Researcher: The target is an Smr domain-containing protein from Gammaproteobacteria: MNDNDIITYCKPGLQKKRFQKLKNGALKIHFEIDLHGKTLAEANDFLDMHIPSLLEKNCNCGLIIHGKGYNSGPGGPKLKSFVQSYLIEHKDTLGFHSASPKDGGTGALYVLFKKHKEEENEKSI

The starting binder is an antibody Fv: VH: EVQLLESGGGLVQPGGSLRLSCAASGFTFDDYAMTWVRQAPGKGLEWVSSIGNLGINIYYADSVKGRFTISRDNSKNTLYLQMNSLRAEDTAVYYCAKSRYPGVGGRGLDLWGRGTLVTVSS VL: DIQMTQSPSSLSASVGDRVTITCRASQSINQVLNWYQQKPGKAPKLLIYAADDLESGVPSRFSGSGSGTDFTLTISSLQPEDFATYYCQQGQIPPYTFGQGTKLEIK

Folding the sequences together gives this model.
């Protein structure tokens, strides 16, 4: 995975208009998580620690900064690939897309999670 | 009214300590990252430290690392800067500033306090 | 660290002139670049964020452009109240450095 590659994911069922707003940075950003300088294990623990509490507060759209390989030396884009896999496997992820140049470009991504209360009601049936 | 108000500046000897406070009002404090910026007399703006809305993402300028500690108390709508081992080079007006969003780096500092003067002199 | 270099360091211009101030980053900052105005004895004021987005309440004679390493602040018709020092700041990678400033004087 190259530093300048766009990473993008739109879960089936997410409205295309809503995904376009996410892609363009037009949704309100409720949180920022910066993973610069973290090991993969630290990044995993950080995401596991903070995402559940943010979703309980309906902070379901955010910016995740994962960086590019040039600023971290031999680590390369390992955080970028890790974040992509983490979010694809997360049950609440509705979509993500590399950030616009105004929000850091391909060193960051916008993420949208499903709203906790709506998805809880659906699942409890 | 929407405002930021710094306090805690003053005259201190080299090696001394001060704690700056910044009281926020008129907006939802814990939605936004906060920043300290300083300006030495007759000089330009120098970024000092930033803290994310969560209080977890924290950054310092190299010139203050290990001596200054940024913190925030979201229950009191207050930002702090603990300054230890002060040097003459730390003499400046210290501004408290609010980011436009939760993160520390992007989208600009859209609200600034009036500043508080710190003078480090023998 | 990303170095931010402004040009010119100072500038004199007449009311009505078009004024251009440049800011150059030592490496790409995408469009994560802010412009501030500071008048003597006052706190800075945000003019432009994200390279080209005008802050609310800022006159439309101010505009920004650029991406990557080269950025420009333009005042299309200089007014007497525009006498100030102008700073750029990058927000891409900490430390979130400011340029050294450009002092604009009205002739």
């Amino acid at each position: 995975m190259n530093d300048n590659d766009i990473i993008t994911y739109c879960k089936p069922g997410l409205q295309k208009k809503r995904f376009q707003k996410l892609k363009n940075g037009a949704l309100k950003i409720h949180f920022e998580i910066d993973l610069h300088g973290k090991t993969l294990a630290e990044a995993n623990d950080f995401l596991d620690m903070h995402i559940p509490s943010l979703l309980e507060k309906n902070c379901n759209c955010g910016l995740i900064i994962h960086g590019k390989g040039y600023n971290s030396g031999p680590g390369g884009p390992k955080l970028k690939s890790f974040v992509q896999s983490y979010l694809i496997e997360h049950k609440d992820t509705l979509g993500f897309h590399s950030a616009s140049p105004k929000d850091g470009g391909t060193g960051a991504l916008y993420v949208l999670f499903k709203k906790h209360k709506e998805e809880e009601n659906e699942k409890s049936i | 009214e929407v405002q930021l108000l710094e306090s805690g500046g003053g005259l201190v000897q080299p090696g001394g300590s001060l704690r700056l406070s910044c009281a926020a009002s008129g907006f939802t404090f814990d939605d936004y990252a906060m920043t300290w910026v300083r300006q030495a007399p007759g000089k330009g703006l120098e970024w000092v430290s930033s803290i994310g809305n969560l209080g977890i993402n924290i950054y310092y300028a190299d010139s203050v690392k290990g001596r200054f500690t940024i913190s925030r108390d979201n229950s009191k709508n207050t930002l702090y800067l603990q300054m230890n081992s002060l040097r003459a080079e730390d003499t400046a007006v210290y501004y408290c500033a609010k980011s436009r969003y939760p993160g520390v780096g992007g989208r600009g500092l859209d609200l600034w306090g009036r500043g508080t003067l710190v003078t480090v002199s023998s | 660290d990303i170095q931010m270099t402004q040009s010119p360091s100072s500038l004199s211009a007449s009311v009505g002139d078009r004024v251009t101030i440049t800011c150059r980053a030592s490496q790409s900052i995408n469009q994560v670049l802010n412009w501030y105005q500071q008048k003597p004895g006052k706190a800075p004021k945000l003019l432009i964020y994200a390279a080209d987005d005008l802050e609310s309440g800022v006159p439309s004679r101010f505009s920004g452009s650029g991406s990557g390493t080269d950025f420009t602040l333009t005042i299309s018709s200089l007014q007497p109240e525009d006498f100030a020092t102008y700073y750029c700041q990058q927000g891409q990678i900490p430390p979130y450095t400011f340029g050294q400033g450009t002092k604009l004087e009205i002739k």

H: and L: mark its heavy and light chains, each numbered sequentially, and unprefixed residues are the target's. What is the site?

Modeller: The heavy chain covers a loop and strand from Ile29 to Asp34, plus the helical residues Phe46 and His50. The light chain meets the loop from Pro101 to Gly104, where H:Arg107 also pairs with Asp103. All structures are predictions, and the verdict on whether a substitution helps, harms or leaves binding alone is computed too, not measured.

Researcher: What happens with L: asparagine 30 to arginine and L: glutamine 31 to asparagine?

Modeller: A large predicted loss. Originally, L:Asn30 hydrogen-bonds to the Gly104 backbone, L:Gln31 makes a backbone hydrogen bond with Pro101, and both rest against that loop. The mutant cannot be placed reliably, so its contacts are unknown and neither substitution can be singled out.

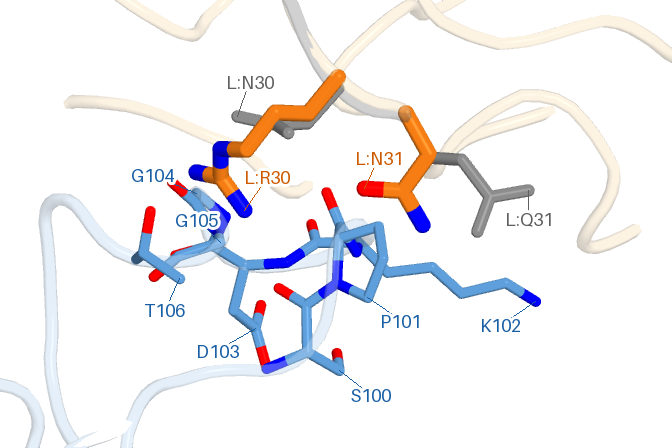
L: asparagine 30 to arginine and L: glutamine 31 to asparagine, overlaid on the earlier pose near Pro101 and Gly104, with old side chains gray, new ones orange and target residues blue. Each close-up shows one of several predicted models, with close polar atoms joined by dashes; some don't hold up in repeat predictions, and the text doesn't count them.

Researcher: And H: proline 102 to glutamate?

Modeller: It is inferior to the starting design by the score. In CDR-H3, the proline lies against Ile29, His30 and Phe31. Glutamate keeps only His30, and H:Tyr101 loses its hydrogen bond to Glu32. A charged side chain probably suits this partly hydrophobic patch poorly.

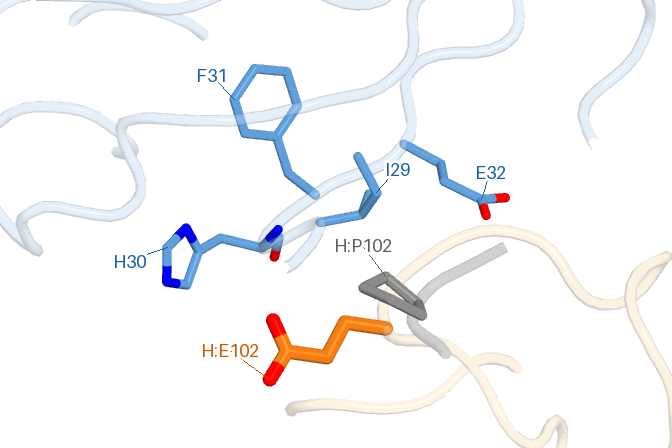
H: proline 102 to glutamate, beside Ile29, His30, Phe31 and Glu32.

Researcher: Suppose H: proline 102 to glutamate comes with L: glutamine 31 to aspartate.

Modeller: The predicted loss is then large, and no dependable pose emerges. Since the glutamate alone costs less, the aspartate seems to add harm, perhaps by disturbing the fit L:Gln31 has against Pro101 and Lys102.

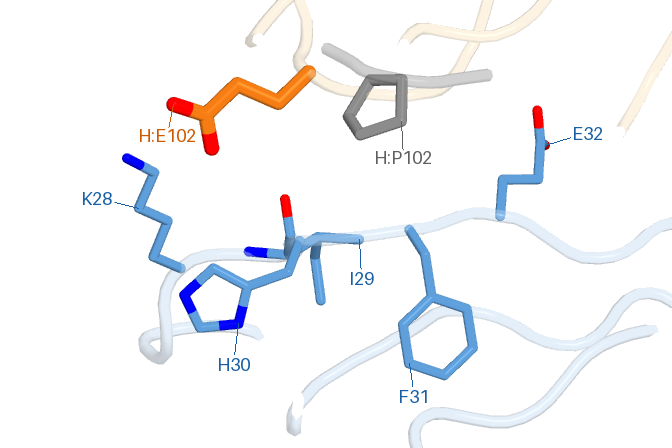
H: proline 102 to glutamate, with target residues Lys28 to Glu32.

Researcher: What about H: serine 99 to alanine?

Modeller: This mutant is superior by the score and becomes the best design so far. Neither side chain makes lasting contact with the target, and the H:Tyr101 hydrogen bond to Glu32 disappears, so contacts do not explain the gain. An effect on the shape of CDR-H3 is possible.

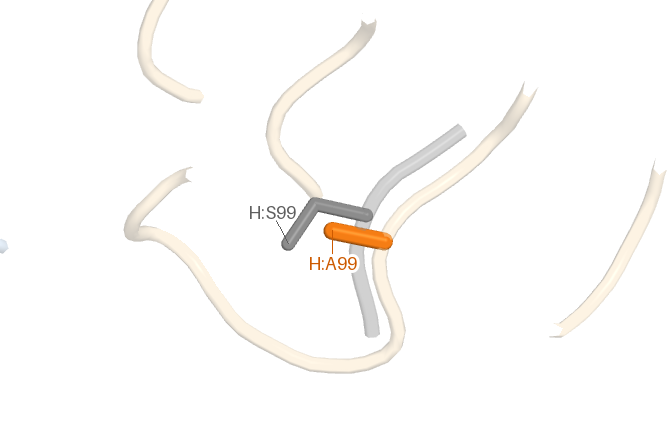
H: serine 99 to alanine, with no target residue close enough to draw.

Researcher: On that background, H: tyrosine 101 to serine and L: asparagine 30 to glutamine?

Modeller: The pair gives a predicted loss. The tyrosine leans on Ile29, whereas the small serine has no stable partner. L:Gln30 lies along Pro101, Gly104 and Gly105 but lacks the asparagine's hydrogen bond to the Gly104 backbone. Either change could be responsible.

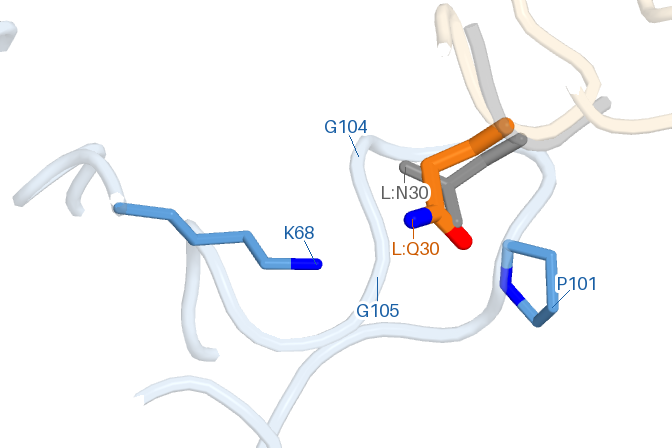
L: asparagine 30 to glutamine, near Lys68, Pro101, Gly104 and Gly105.

Researcher: How do H: tyrosine 59 to leucine and H: proline 102 to valine fare?

Modeller: They are far inferior by the score. Valine keeps the proline's contacts with Ile29, His30 and Phe31, although H:Tyr101 slips off Ile29. In CDR-H2, H:Tyr59 both touches and hydrogen-bonds to Asp34, and leucine, with no hydroxyl, does neither. That is a plausible cause, but it is not tested alone.

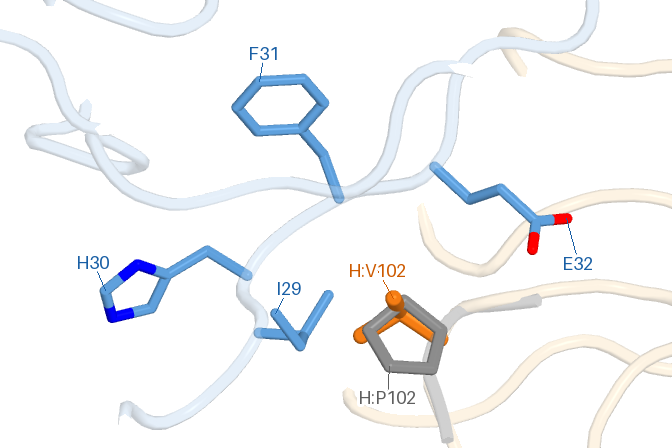
H: proline 102 to valine, beside Ile29, His30, Phe31 and Glu32.

Researcher: Take H: tyrosine 101 to methionine with L: valine 32 to glutamate.

Modeller: That brings a large predicted loss, with no trustworthy placement. The ring that meets Ile29 is gone, and an acid replaces a valine that only grazes Pro101 to Gly104. Repulsion from Asp103 is conceivable, but remains a guess.

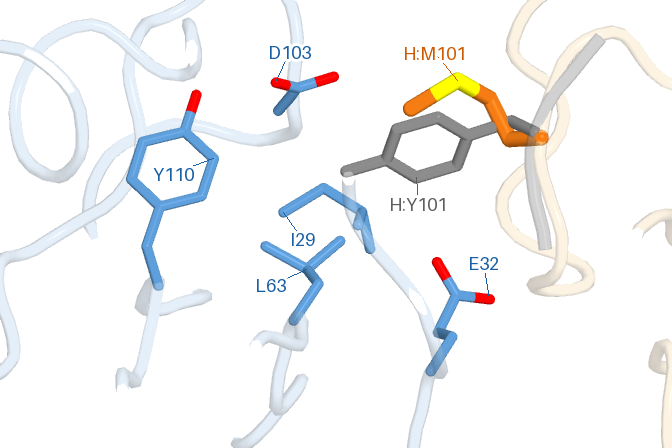
H: tyrosine 101 to methionine, overlaid on the earlier pose near Ile29, Glu32 and Asp103.

Researcher: And H: proline 102 to alanine with L: asparagine 30 to glutamate?

Modeller: A predicted gain, so both enter the best design so far. Alanine keeps Ile29 and Phe31 while letting go of His30, and H:Tyr101 regains its hydrogen bond to Glu32. L:Glu30 gives up the bond to the Gly104 backbone, but lies along Pro101, Gly104 and Gly105 and forms a salt bridge with Lys68. The charge pairing may help, though the two substitutions share the credit.

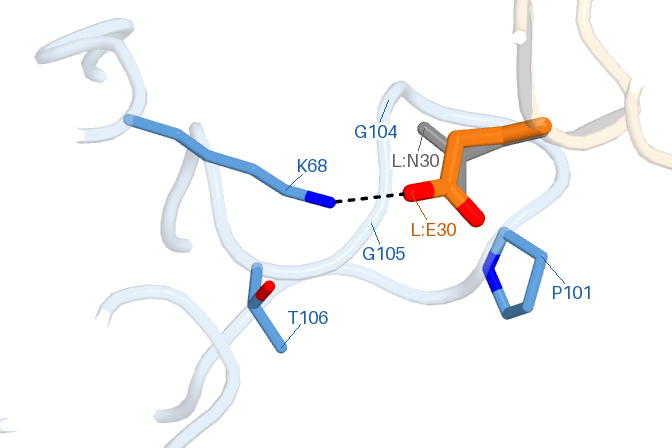
L: asparagine 30 to glutamate, near Lys68, Pro101, Gly104 and Gly105.

Researcher: What comes of adding H: valine 104 to threonine and H: glycine 106 to arginine?

Modeller: The mutant is superior by the score, and both are carried forward. Threonine keeps the valine's hydrogen bond to Glu32, made through the binder's backbone. Where glycine has no regular contact, arginine reaches Ile65 and Asp103 and hydrogen-bonds to the Asp103 backbone. H:Tyr101 also settles against Glu32, and H:Arg107 bonds to the Gly25 backbone. The arginine's length and hydrogen-bond donors seem to suit this spot, but its effect is not separated from the threonine's.

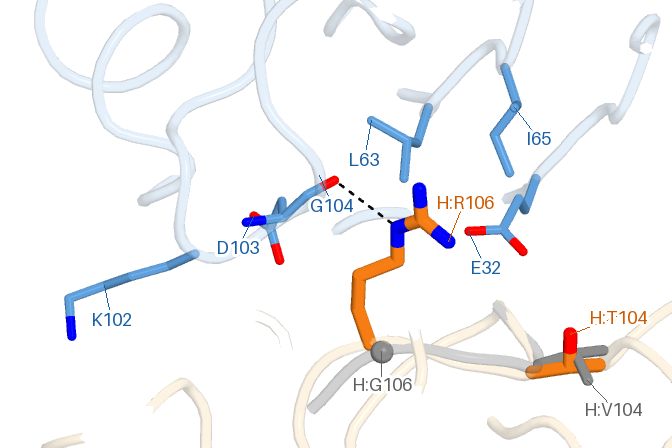
H: valine 104 to threonine and H: glycine 106 to arginine, near Glu32, Ile65 and Asp103.

Researcher: How about H: leucine 54 to lysine and H: arginine 107 to lysine?

Modeller: Against the best design so far, it is a predicted loss. H:Lys54 rests on the target's Leu54, which the leucine only brushes, and H:Ile56 gains Ile33. H:Lys107 keeps the Asp103 salt bridge but drops the bond to Gly25. At Glu32, the H:Tyr101 packing and H:Thr104 hydrogen bond both go. Arginine's branched head may organise CDR-H3 better than lysine's single amine, though position 54 could contribute.

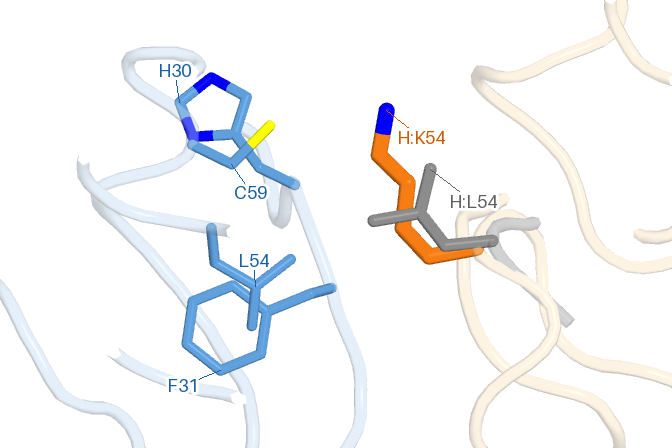
H: leucine 54 to lysine, near the target's His30, Phe31, Leu54 and Cys59.

Researcher: And H: leucine 54 to glutamine alone?

Modeller: It is about level by the score and is not kept. Unlike the loosely placed leucine, glutamine hydrogen-bonds to Lys57 and the His30 backbone and sits against Phe31 and Leu54. H:Ile56 gains Ile33, while H:Tyr101 stops packing against Glu32. The new bonds may merely replace bonds to water.

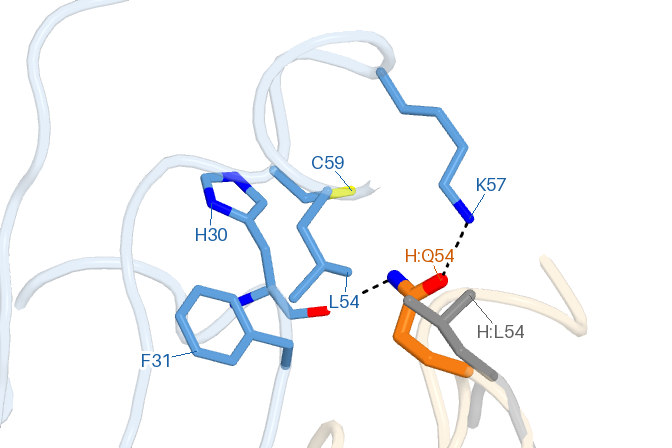
H: leucine 54 to glutamine, near the target's His30, Phe31, Leu54 and Lys57.

Researcher: What does L: glutamine 92 to asparagine do?

Modeller: The prediction is essentially unchanged, so glutamine stays. In CDR-L3 it touches Gly104 and hydrogen-bonds to its backbone, which the shorter asparagine hardly reaches. H:Tyr101 loses its Glu32 packing, while H:Arg106 picks up Leu63 and L:Val32 picks up Asp103. The Gly104 bond looks dispensable here.

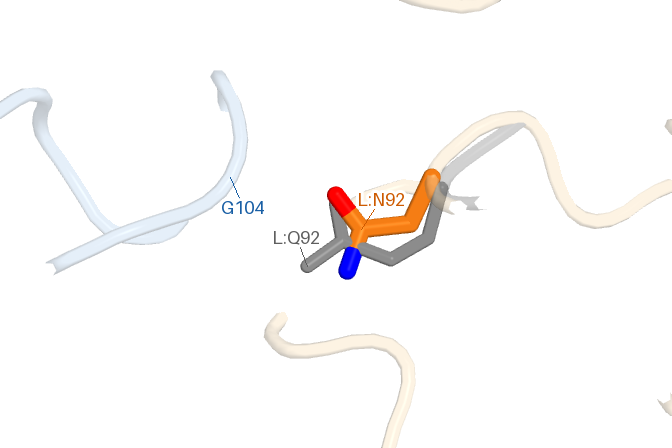
L: glutamine 92 to asparagine, beside Gly104.

Researcher: What about H: tyrosine 101 to isoleucine?

Modeller: That is inferior by the score. Tyrosine lies against Ile29 and Glu32 and hydrogen-bonds to the latter, while isoleucine holds nothing consistently. H:Arg106 also loses Ile65, though L:Val32 gains Asp103. Hydrophobicity alone seems insufficient.

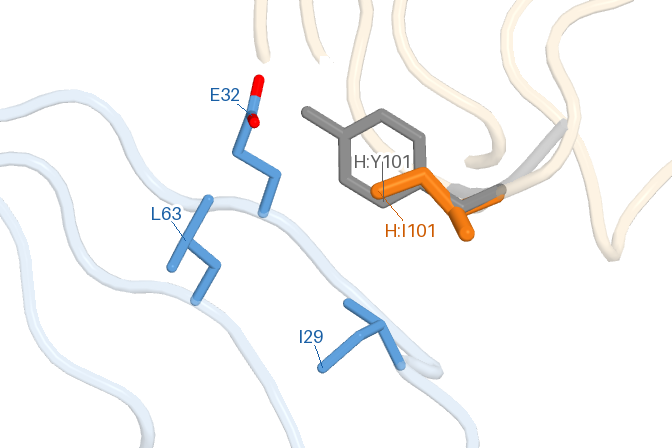
H: tyrosine 101 to isoleucine, near Ile29, Glu32 and Leu63.

Researcher: And a polar side chain, H: tyrosine 101 to glutamine?

Modeller: The result is a predicted loss. Glutamine only skims Ile29 and Asp103. H:Arg106 gains Leu63, but the hydrogen bonds from H:Thr104 to Glu32 and from H:Arg107 to Gly25 vanish. Taken with the isoleucine, this suggests that the position needs tyrosine's combination of a broad ring and a polar tip.

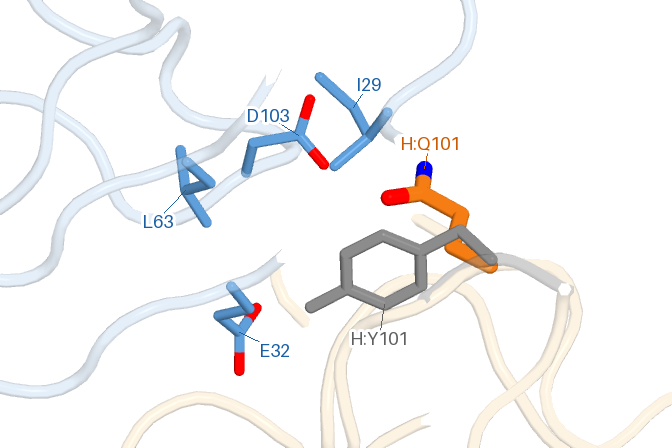
H: tyrosine 101 to glutamine, near Ile29, Glu32, Leu63 and Asp103.

Researcher: Consider H: arginine 106 to aspartate with L: aspartate 52 to tyrosine.

Modeller: By the score it is far inferior. Neither new residue engages the target, so the arginine's hold on Ile65 and Asp103 goes, as does the CDR-L2 aspartate's salt bridge with Lys102. H:Asn57 gains a bond to Glu32, but H:Tyr101, H:Arg107 and L:Glu30 each lose contact elsewhere. Both substitutions plausibly spoil the charge match, one placing an acid near Asp103 and the other removing one from Lys102.

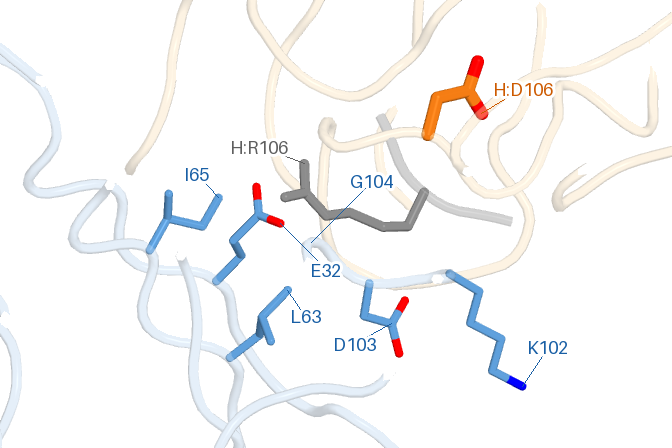
H: arginine 106 to aspartate, near Glu32, Ile65, Lys102 and Asp103.

Researcher: And H: arginine 107 to histidine with L: glutamine 92 to threonine?

Modeller: Here the predicted loss is large. Histidine, shorter and mostly neutral, makes a hydrogen bond to Asp103 in place of the salt bridge and misses Gly25. Threonine leaves Gly104, and H:Tyr101 loses its Glu32 packing. Since asparagine at L:92 sheds the Gly104 bond without predicted cost, the arginine's removal is the likelier cause, although threonine is untested alone.

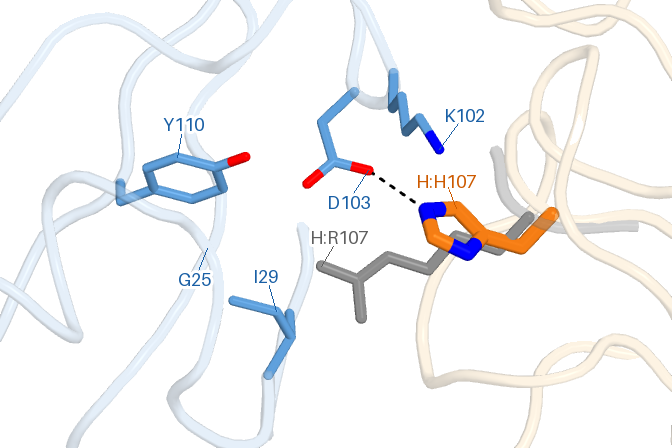
H: arginine 107 to histidine, near Gly25, Ile29, Lys102 and Asp103.

Researcher: Which design is best overall?

Modeller: The one carrying H:Ala99, H:Ala102, H:Thr104, H:Arg106 and L:Glu30. It is far superior to the start by the score, and its interface is predicted with confidence: VH: EVQLLESGGGLVQPGGSLRLSCAASGFTFDDYAMTWVRQAPGKGLEWVSSIGNLGINIYYADSVKGRFTISRDNSKNTLYLQMNSLRAEDTAVYYCAKARYAGTGRRGLDLWGRGTLVTVSS VL: DIQMTQSPSSLSASVGDRVTITCRASQSIEQVLNWYQQKPGKAPKLLIYAADDLESGVPSRFSGSGSGTDFTLTISSLQPEDFATYYCQQGQIPPYTFGQGTKLEIK

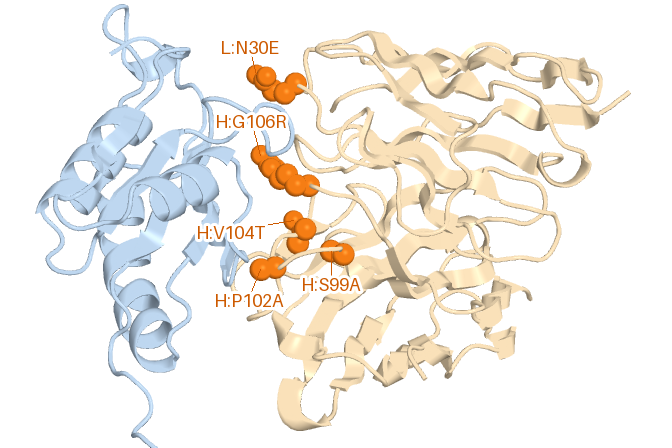
The final complex, with the target pale blue, the binder pale orange and side chains that differ from the start as orange spheres.

Researcher: So what does this target want from a binder?

Modeller: Along Ile29 to Asp34, the predictions favor tyrosine at H:101, a compact nonpolar residue at H:102 and a backbone hydrogen bond from H:104 to Glu32. H:Tyr59 bonds to Asp34, and the hydrophobic H:Ile56, never varied, covers Phe46, His50 and Leu54. Behind these contacts, alanine is preferred to serine at H:99.

Around Pro101 to Gly105, they favor complementary charges: arginines at H:106 and H:107 by Asp103, aspartates at L:52 and L:53 by Lys102, and glutamate at L:30 reaching Lys68, with L:Gln31 against Pro101. Much of that evidence comes from paired substitutions. H:54 and L:92 each tolerate an amide substitution without predicted benefit.

They argue against glutamate at H:102, replacing H:Tyr101 and, less certainly, shortening L:Gln31, removing H:Tyr59 or giving up the charged residues that face Lys102 and Asp103.